# Exploring a nanobody's interface with a DUF4468 protein

The target, a DUF4468 domain-containing protein from Gammaproteobacteria: MKNIMFSLLLIVSIQGCTSADSVNYPISQSDIQPQTYTFLDLKGDKGELWKKARNHIATVYGDSKEVMRVEDESEGSLIGKGLVQWKMIDSAISPYCYSSYDIRFLAKDGRARLQLELLPGVPAGSECVAWTLPSKYGYDQVLTKFGLMAKKFETSLRGEDSIGSMNDF

The starting nanobody: QVQLAESGGGLVQPGGSLRLSCSASGGTFDFFLIGWYRQAPGKQRELVASIFVGRRITTNYADSVKGRFTISRDNVEKRVYLEMNNLKPEDTAVYYCNAYSPGGQYWGQGTQVTVSS

The site was made of target loops: a stretch around Asn24 and Tyr25, a hydrophobic patch of Met88, Ile89, Ile93 and Pro95, and the segment from Val122 to Trp131. All substitutions were in the nanobody, and numbering runs sequentially along each chain, without an antibody scheme. Structures and effects on binding were computed, not measured, with each verdict reflecting how favorable the predicted interface looked.

## Variant 1

Leu33His + Arg55Ala + Ser101Asp + Pro102Ile was predicted to be severely damaging relative to the starting design, which served as the current lead. Leu33 had rested on target Ile89 and Ile93, Arg55 had hydrogen-bonded to the target backbone, and Ser101 and Pro102 had made backbone hydrogen bonds around target Asn24. The variant could not be placed reliably, and no single substitution could be blamed.

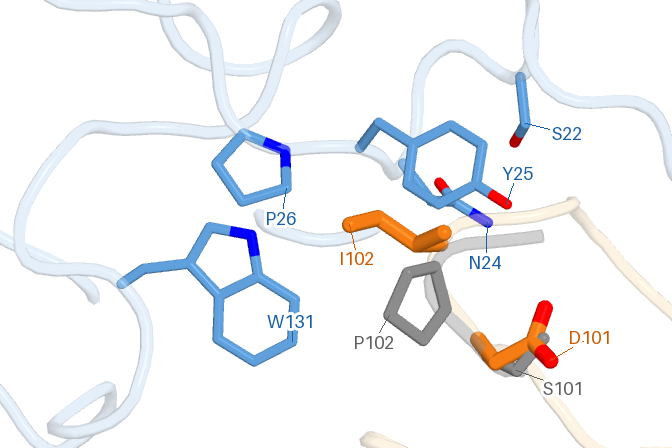
Pro102Ile and Ser101Asp are overlaid on the earlier pose near target Asn24, Tyr25 and Trp131, with old side chains gray, new ones orange and target residues blue. Throughout, dashed lines are the polar contacts of just the one model drawn; some don't hold up in repeat predictions, and the text doesn't count them.

## Variant 2

With Gly54Lys, predicted affinity was far lower. This CDR2 glycine had only grazed target Glu127 and Val129, and the variant found no convincing pose. Despite the nearby acid, lysine may have been too bulky, or the loop may have needed glycine's backbone freedom.

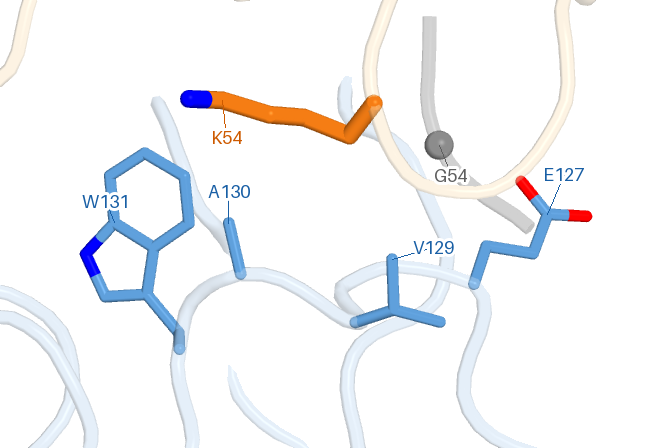
Gly54Lys is overlaid on the earlier pose beside target Glu127 and Val129.

## Variant 3

The modelled interface deteriorated with Ser50Glu + Phe52Leu + Gly54Ala + Tyr100Gly. Phe52 had lain against target Pro95 and Glu127, and Tyr100 against target Ile89. Losing both rings while adding a charge near target Ile93 plausibly contributed, but the new arrangement was uncertain.

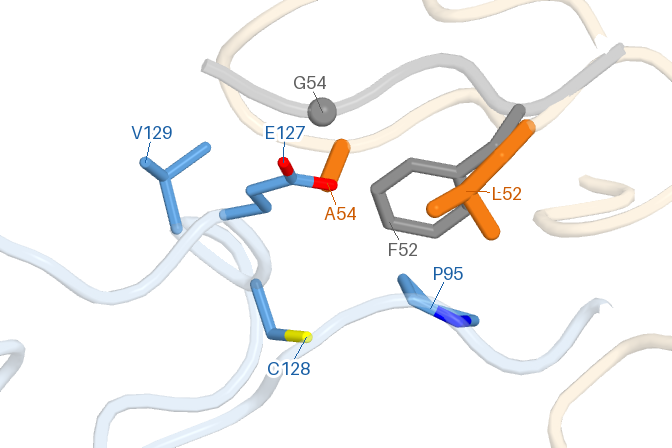
Phe52Leu and Gly54Ala are overlaid on the earlier pose near target Pro95, Glu127 and Val129.

## Variant 4

Tyr100His was expected to hurt. No dependable complex emerged, but the smaller, more polar imidazole was probably a poorer partner for the aliphatic side chain of target Ile89.

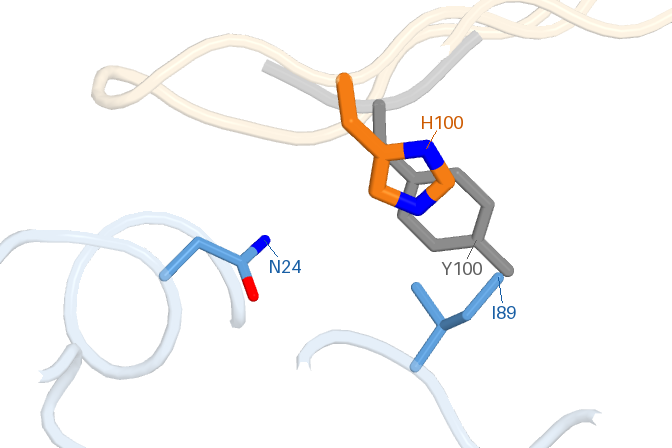
Tyr100His is shown with target Asn24 and Ile89.

## Variant 5

Phe32Val + Phe52Gly + Gly103Leu + Gln105Asn weakened the modelled interaction and left the pose unresolved. Phe32 had contacted target Met88 and Trp131, so shrinking it along with Phe52 removed considerable nonpolar surface. The CDR3 positions had only brushed the target, although their part could not be excluded.

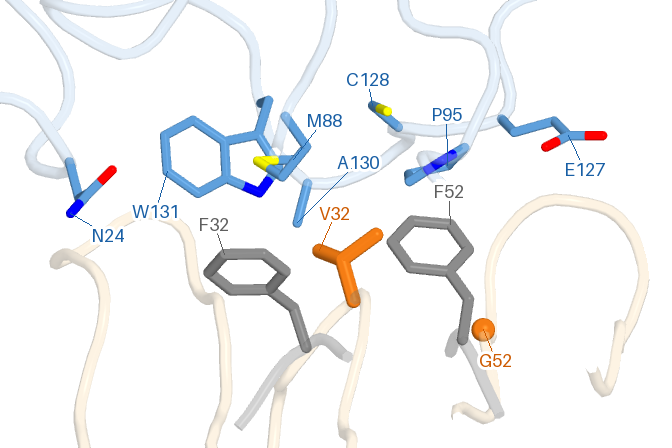
Phe32Val and Phe52Gly appear with target Met88, Pro95, Glu127 and Trp131.

## Variant 6

Predicted affinity was lower for Phe52Arg. Arginine might in principle have paired with target Glu127, but no trustworthy pose supported that. A flexible, charged side chain probably could not replace the flat ring against target Pro95.

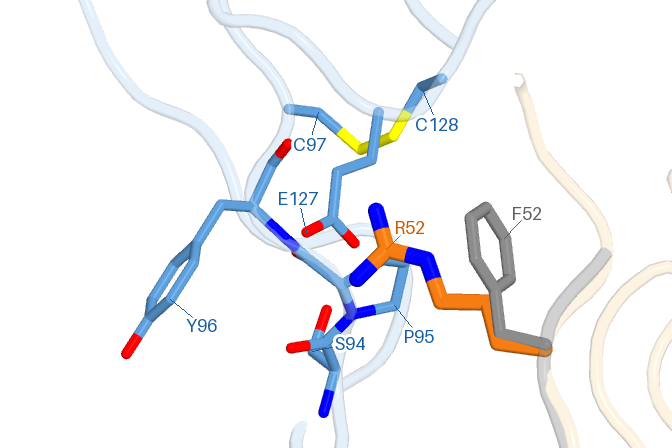
Phe52Arg is overlaid on the earlier pose near target Pro95, Glu127 and Cys128.

## Variant 7

Under Phe52Trp + Gly54Asp + Ser101Thr + Gly103Gln, the modelled interface deteriorated sharply. The set enlarged the ring on target Pro95, put an acid near target Glu127 and added bulk to CDR3. Crowding or repulsion was conceivable, but without a settled pose the cause remained open.

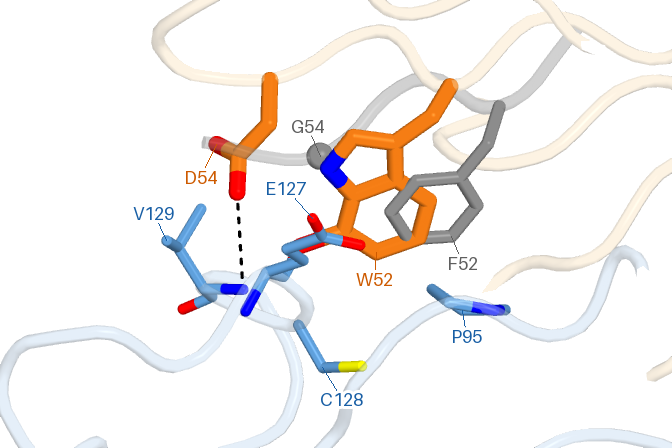
Phe52Trp and Gly54Asp are drawn beside target Pro95, Glu127 and Val129.

## Variant 8

Leu33Met was predicted to be damaging, and the nanobody's placement became uncertain. Methionine preserved hydrophobicity, so its flexibility or shape may have suited target Ile89 and Ile93 less well.

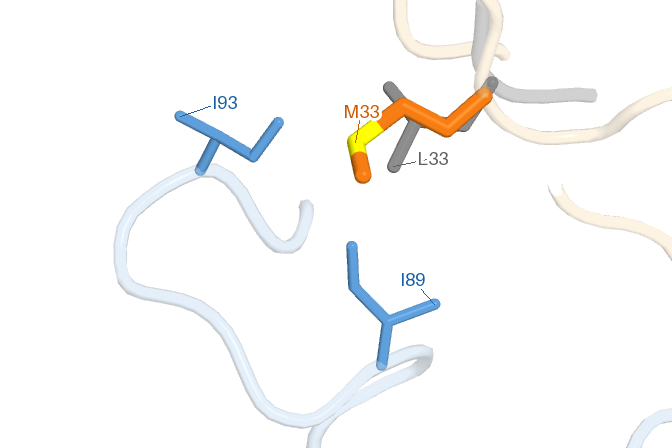
Leu33Met is overlaid on the earlier pose next to target Ile89 and Ile93.

## Variant 9

The modelled interaction got weaker with Arg55Ser. Arginine had hydrogen-bonded to the backbone of target Pro123 and Ser126 while lying against Val129. Serine was presumably too short to do the same, though its contacts could not be established.

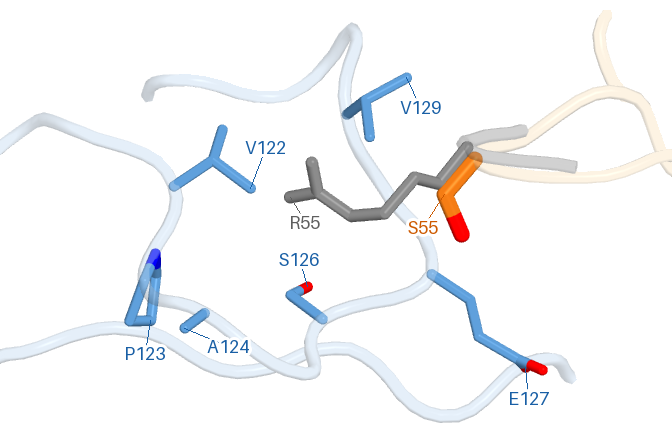
Arg55Ser is shown with target Pro123, Ser126, Glu127 and Val129.

## Variant 10

Tyr100Lys lowered predicted affinity and gave no reliable pose. It traded a ring for a charged chain beside target Ile89, and, as with histidine, added polarity seemed a poor match there.

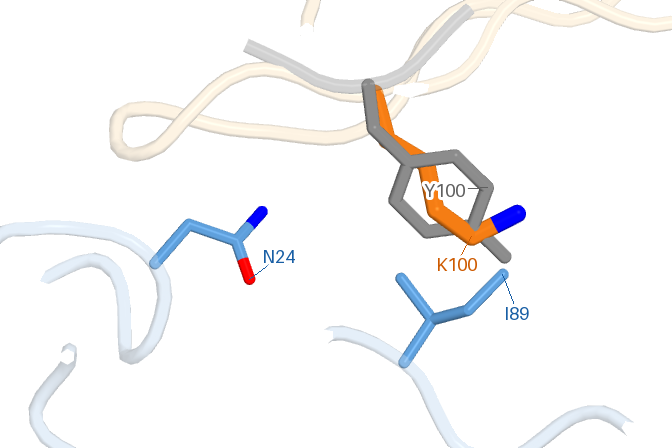
Tyr100Lys is overlaid on the earlier pose near target Asn24 and Ile89.

## Variant 11

Leu33Lys was expected to hurt badly. The complex was poorly defined, but keeping leucine's place against target Ile89 and Ile93 would have partly buried a charge that neither could compensate.

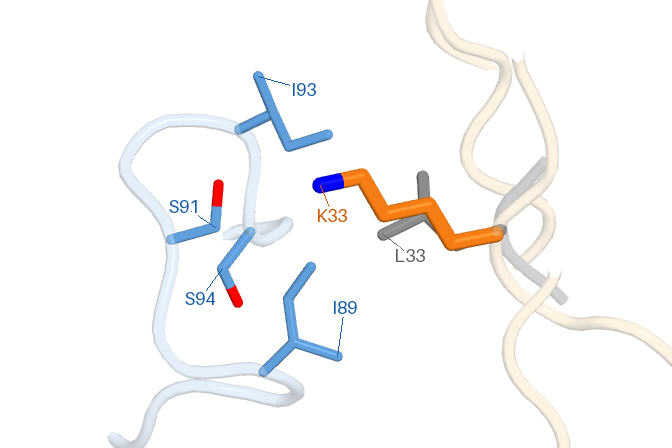
Leu33Lys is overlaid on the earlier pose by target Ile89, Ser91 and Ile93.

## Variant 12

Predicted affinity was also much lower with Leu33Arg, again without a credible pose. Both basic residues fared worse than methionine, suggesting that charge beside the target's isoleucines cost more than an imperfect hydrophobic fit.

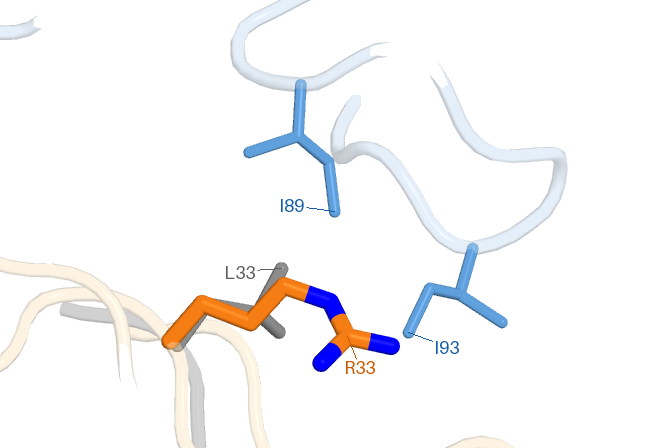
Leu33Arg is overlaid on the earlier pose against target Ile89 and Ile93.

## Variant 13

With Arg55His, the modelled interface deteriorated and the pose was indeterminate. Histidine can donate hydrogen bonds, but probably lacked arginine's reach toward the backbone of target Pro123 and Ser126. The starting design remained the current lead.

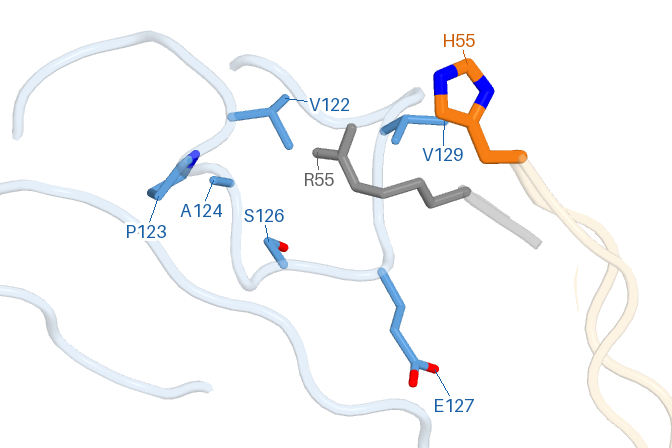
Arg55His appears with target Pro123, Ser126, Glu127 and Val129.

## Variant 14

Tyr100Phe was predicted to be strongly advantageous and became the current lead. Where tyrosine had packed against target Ile89, phenylalanine also engaged Asn24, Met88 and Trp131. Removing the hydroxyl probably let the ring settle into this largely nonpolar environment, consistent with the histidine and lysine results.

The pose shifted too. Nanobody Phe32 exchanged target Met88 for Ala130, Leu33 exchanged target Ile93 for Pro95, Phe52 gained target Met88, and Pro102 stopped packing against target Tyr25.

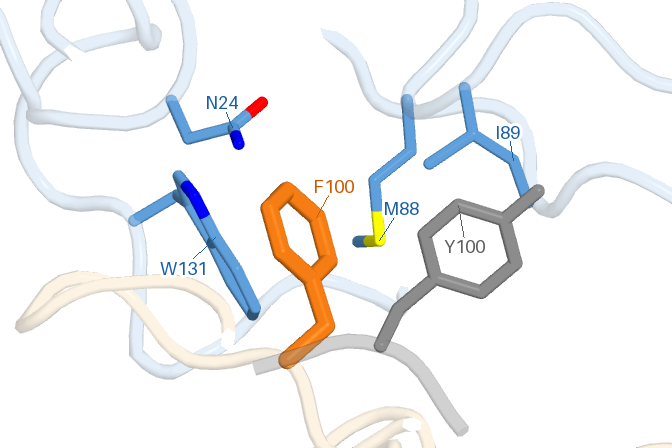
Tyr100Phe is shown among target Asn24, Met88, Ile89 and Trp131.

## Variant 15

Added to Phe100, Phe32His + Leu33Phe + Arg56Thr + Gly104Ser strengthened the modelled interaction, and this variant became the current lead. His32 kept the old ring's contacts with target Ala130 and Trp131. Phe33 stayed hydrophobic but packed only on target Ile89, whereas leucine had also met Met88 and Pro95. Thr56 preserved a backbone hydrogen bond to target Glu127, and Ser104, like glycine, hardly reached target Tyr25.

The new contacts arose elsewhere: nanobody Arg55 packed against target Ala124, and Gln105 hydrogen-bonded to the backbone of target Asp21. These may have explained the gain, but no individual substitution could be credited.

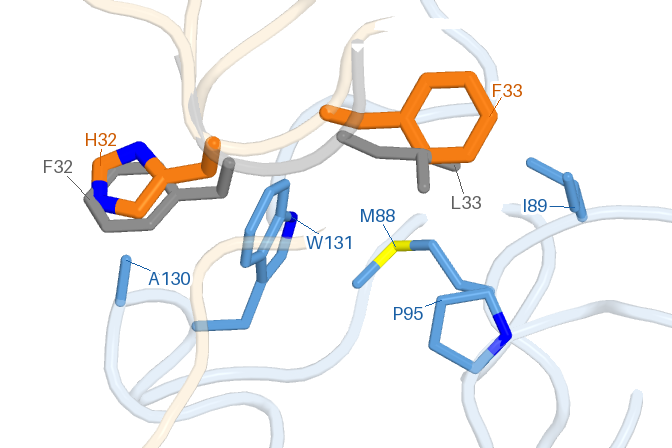
Leu33Phe and Phe32His are drawn with target Met88, Ile89, Pro95, Ala130 and Trp131.

## Variant 16

His32Phe + Phe33Leu + Phe100Ala + Ser104Gly made the modelled interaction much weaker than the current lead's. Ala100 held no consistent target contact, and Phe32 only skimmed target Trp131, although Leu33 recovered target Met88 and Pro95. Nanobody Thr56 lost its hydrogen bond, Arg55 lost target Ala124, and Pro102 lost target Pro26.

Since the other substitutions restored residues present in variant 14, removing the Phe100 ring was the likeliest cause, though it was not tested alone.

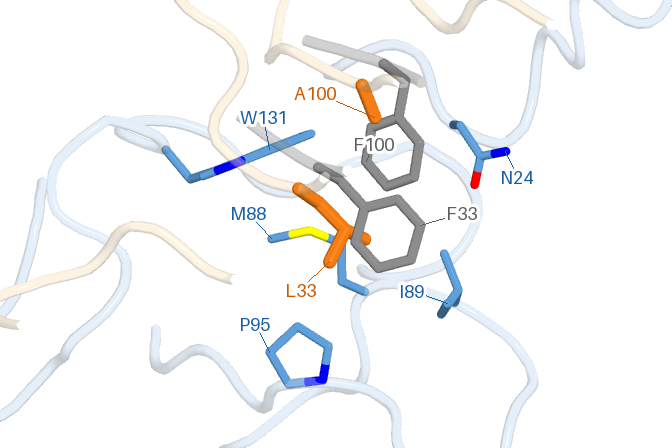
Phe100Ala and Phe33Leu appear with target Asn24, Met88, Ile89, Pro95 and Trp131.

## Variant 17

Phe52Met + Arg55Pro + Phe100Gln + Ser104Met was expected to hurt. Met52 retained phenylalanine's target partners, Met104 remained peripheral, and Phe33 gained target Met88. However, Pro55 kept only its contact with target Val129, giving up arginine's hydrogen bonds, and Thr56 lost its bond to target Glu127. Gln100 made just glancing contacts. The changes at 55 and 100 were the probable causes, but could not be separated.

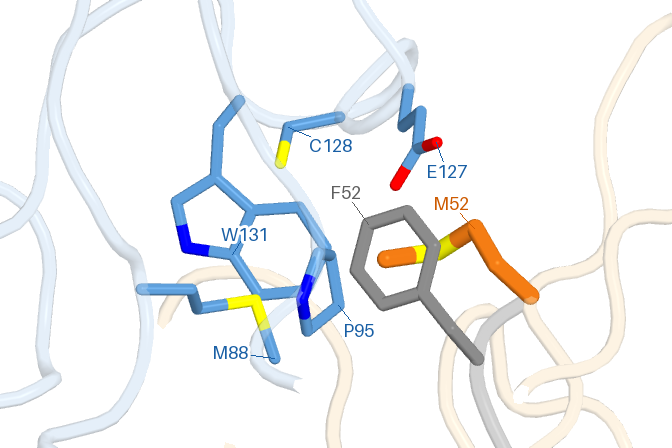
Phe52Met is shown with target Met88, Pro95, Glu127, Cys128 and Trp131.

## The best design and what the target wants

Variant 15 was the best overall, carrying Phe32His + Leu33Phe + Arg56Thr + Tyr100Phe + Gly104Ser. Its interface was confidently modelled, with predicted affinity far above that of the starting design.

Its sequence: QVQLAESGGGLVQPGGSLRLSCSASGGTFDFHFIGWYRQAPGKQRELVASIFVGRTITTNYADSVKGRFTISRDNVEKRVYLEMNNLKPEDTAVYYCNAFSPGSQYWGQGTQVTVSS

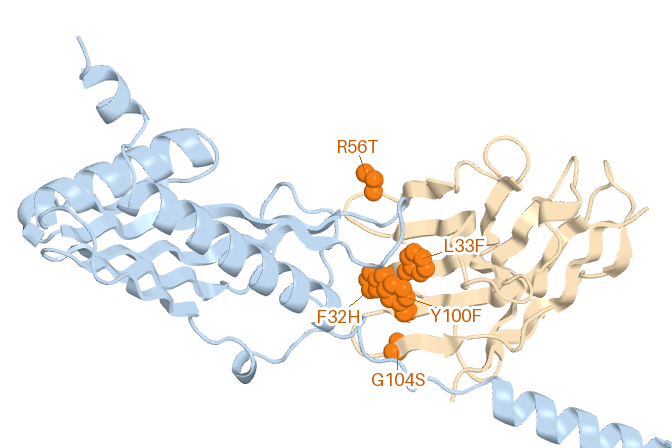
The final complex shows the target in pale blue and the nanobody in pale orange, with side chains differing from the start as orange spheres.

The predictions favored nonpolar rings against the target's hydrophobic loops. The clearest case was phenylalanine at nanobody position 100, against target Met88, Ile89 and Trp131. Position 52 also did best with phenylalanine, position 33 suited leucine or phenylalanine, and position 32 accepted phenylalanine or histidine beside target Trp131. Position 55 favored arginine, whose long side chain reached the backbone of target Pro123, Ala124 and Ser126. Nanobody Thr56, Pro102 and Gln105 added supporting contacts, as did framework Leu47 and Asn60 on target Ile93.

The predictions argued against positive charge at nanobody positions 33, 52, 54 and 100, against small or polar residues at 100, and against shortening Arg55. Gly54 was best left alone, since every variant that replaced it was predicted to bind more weakly.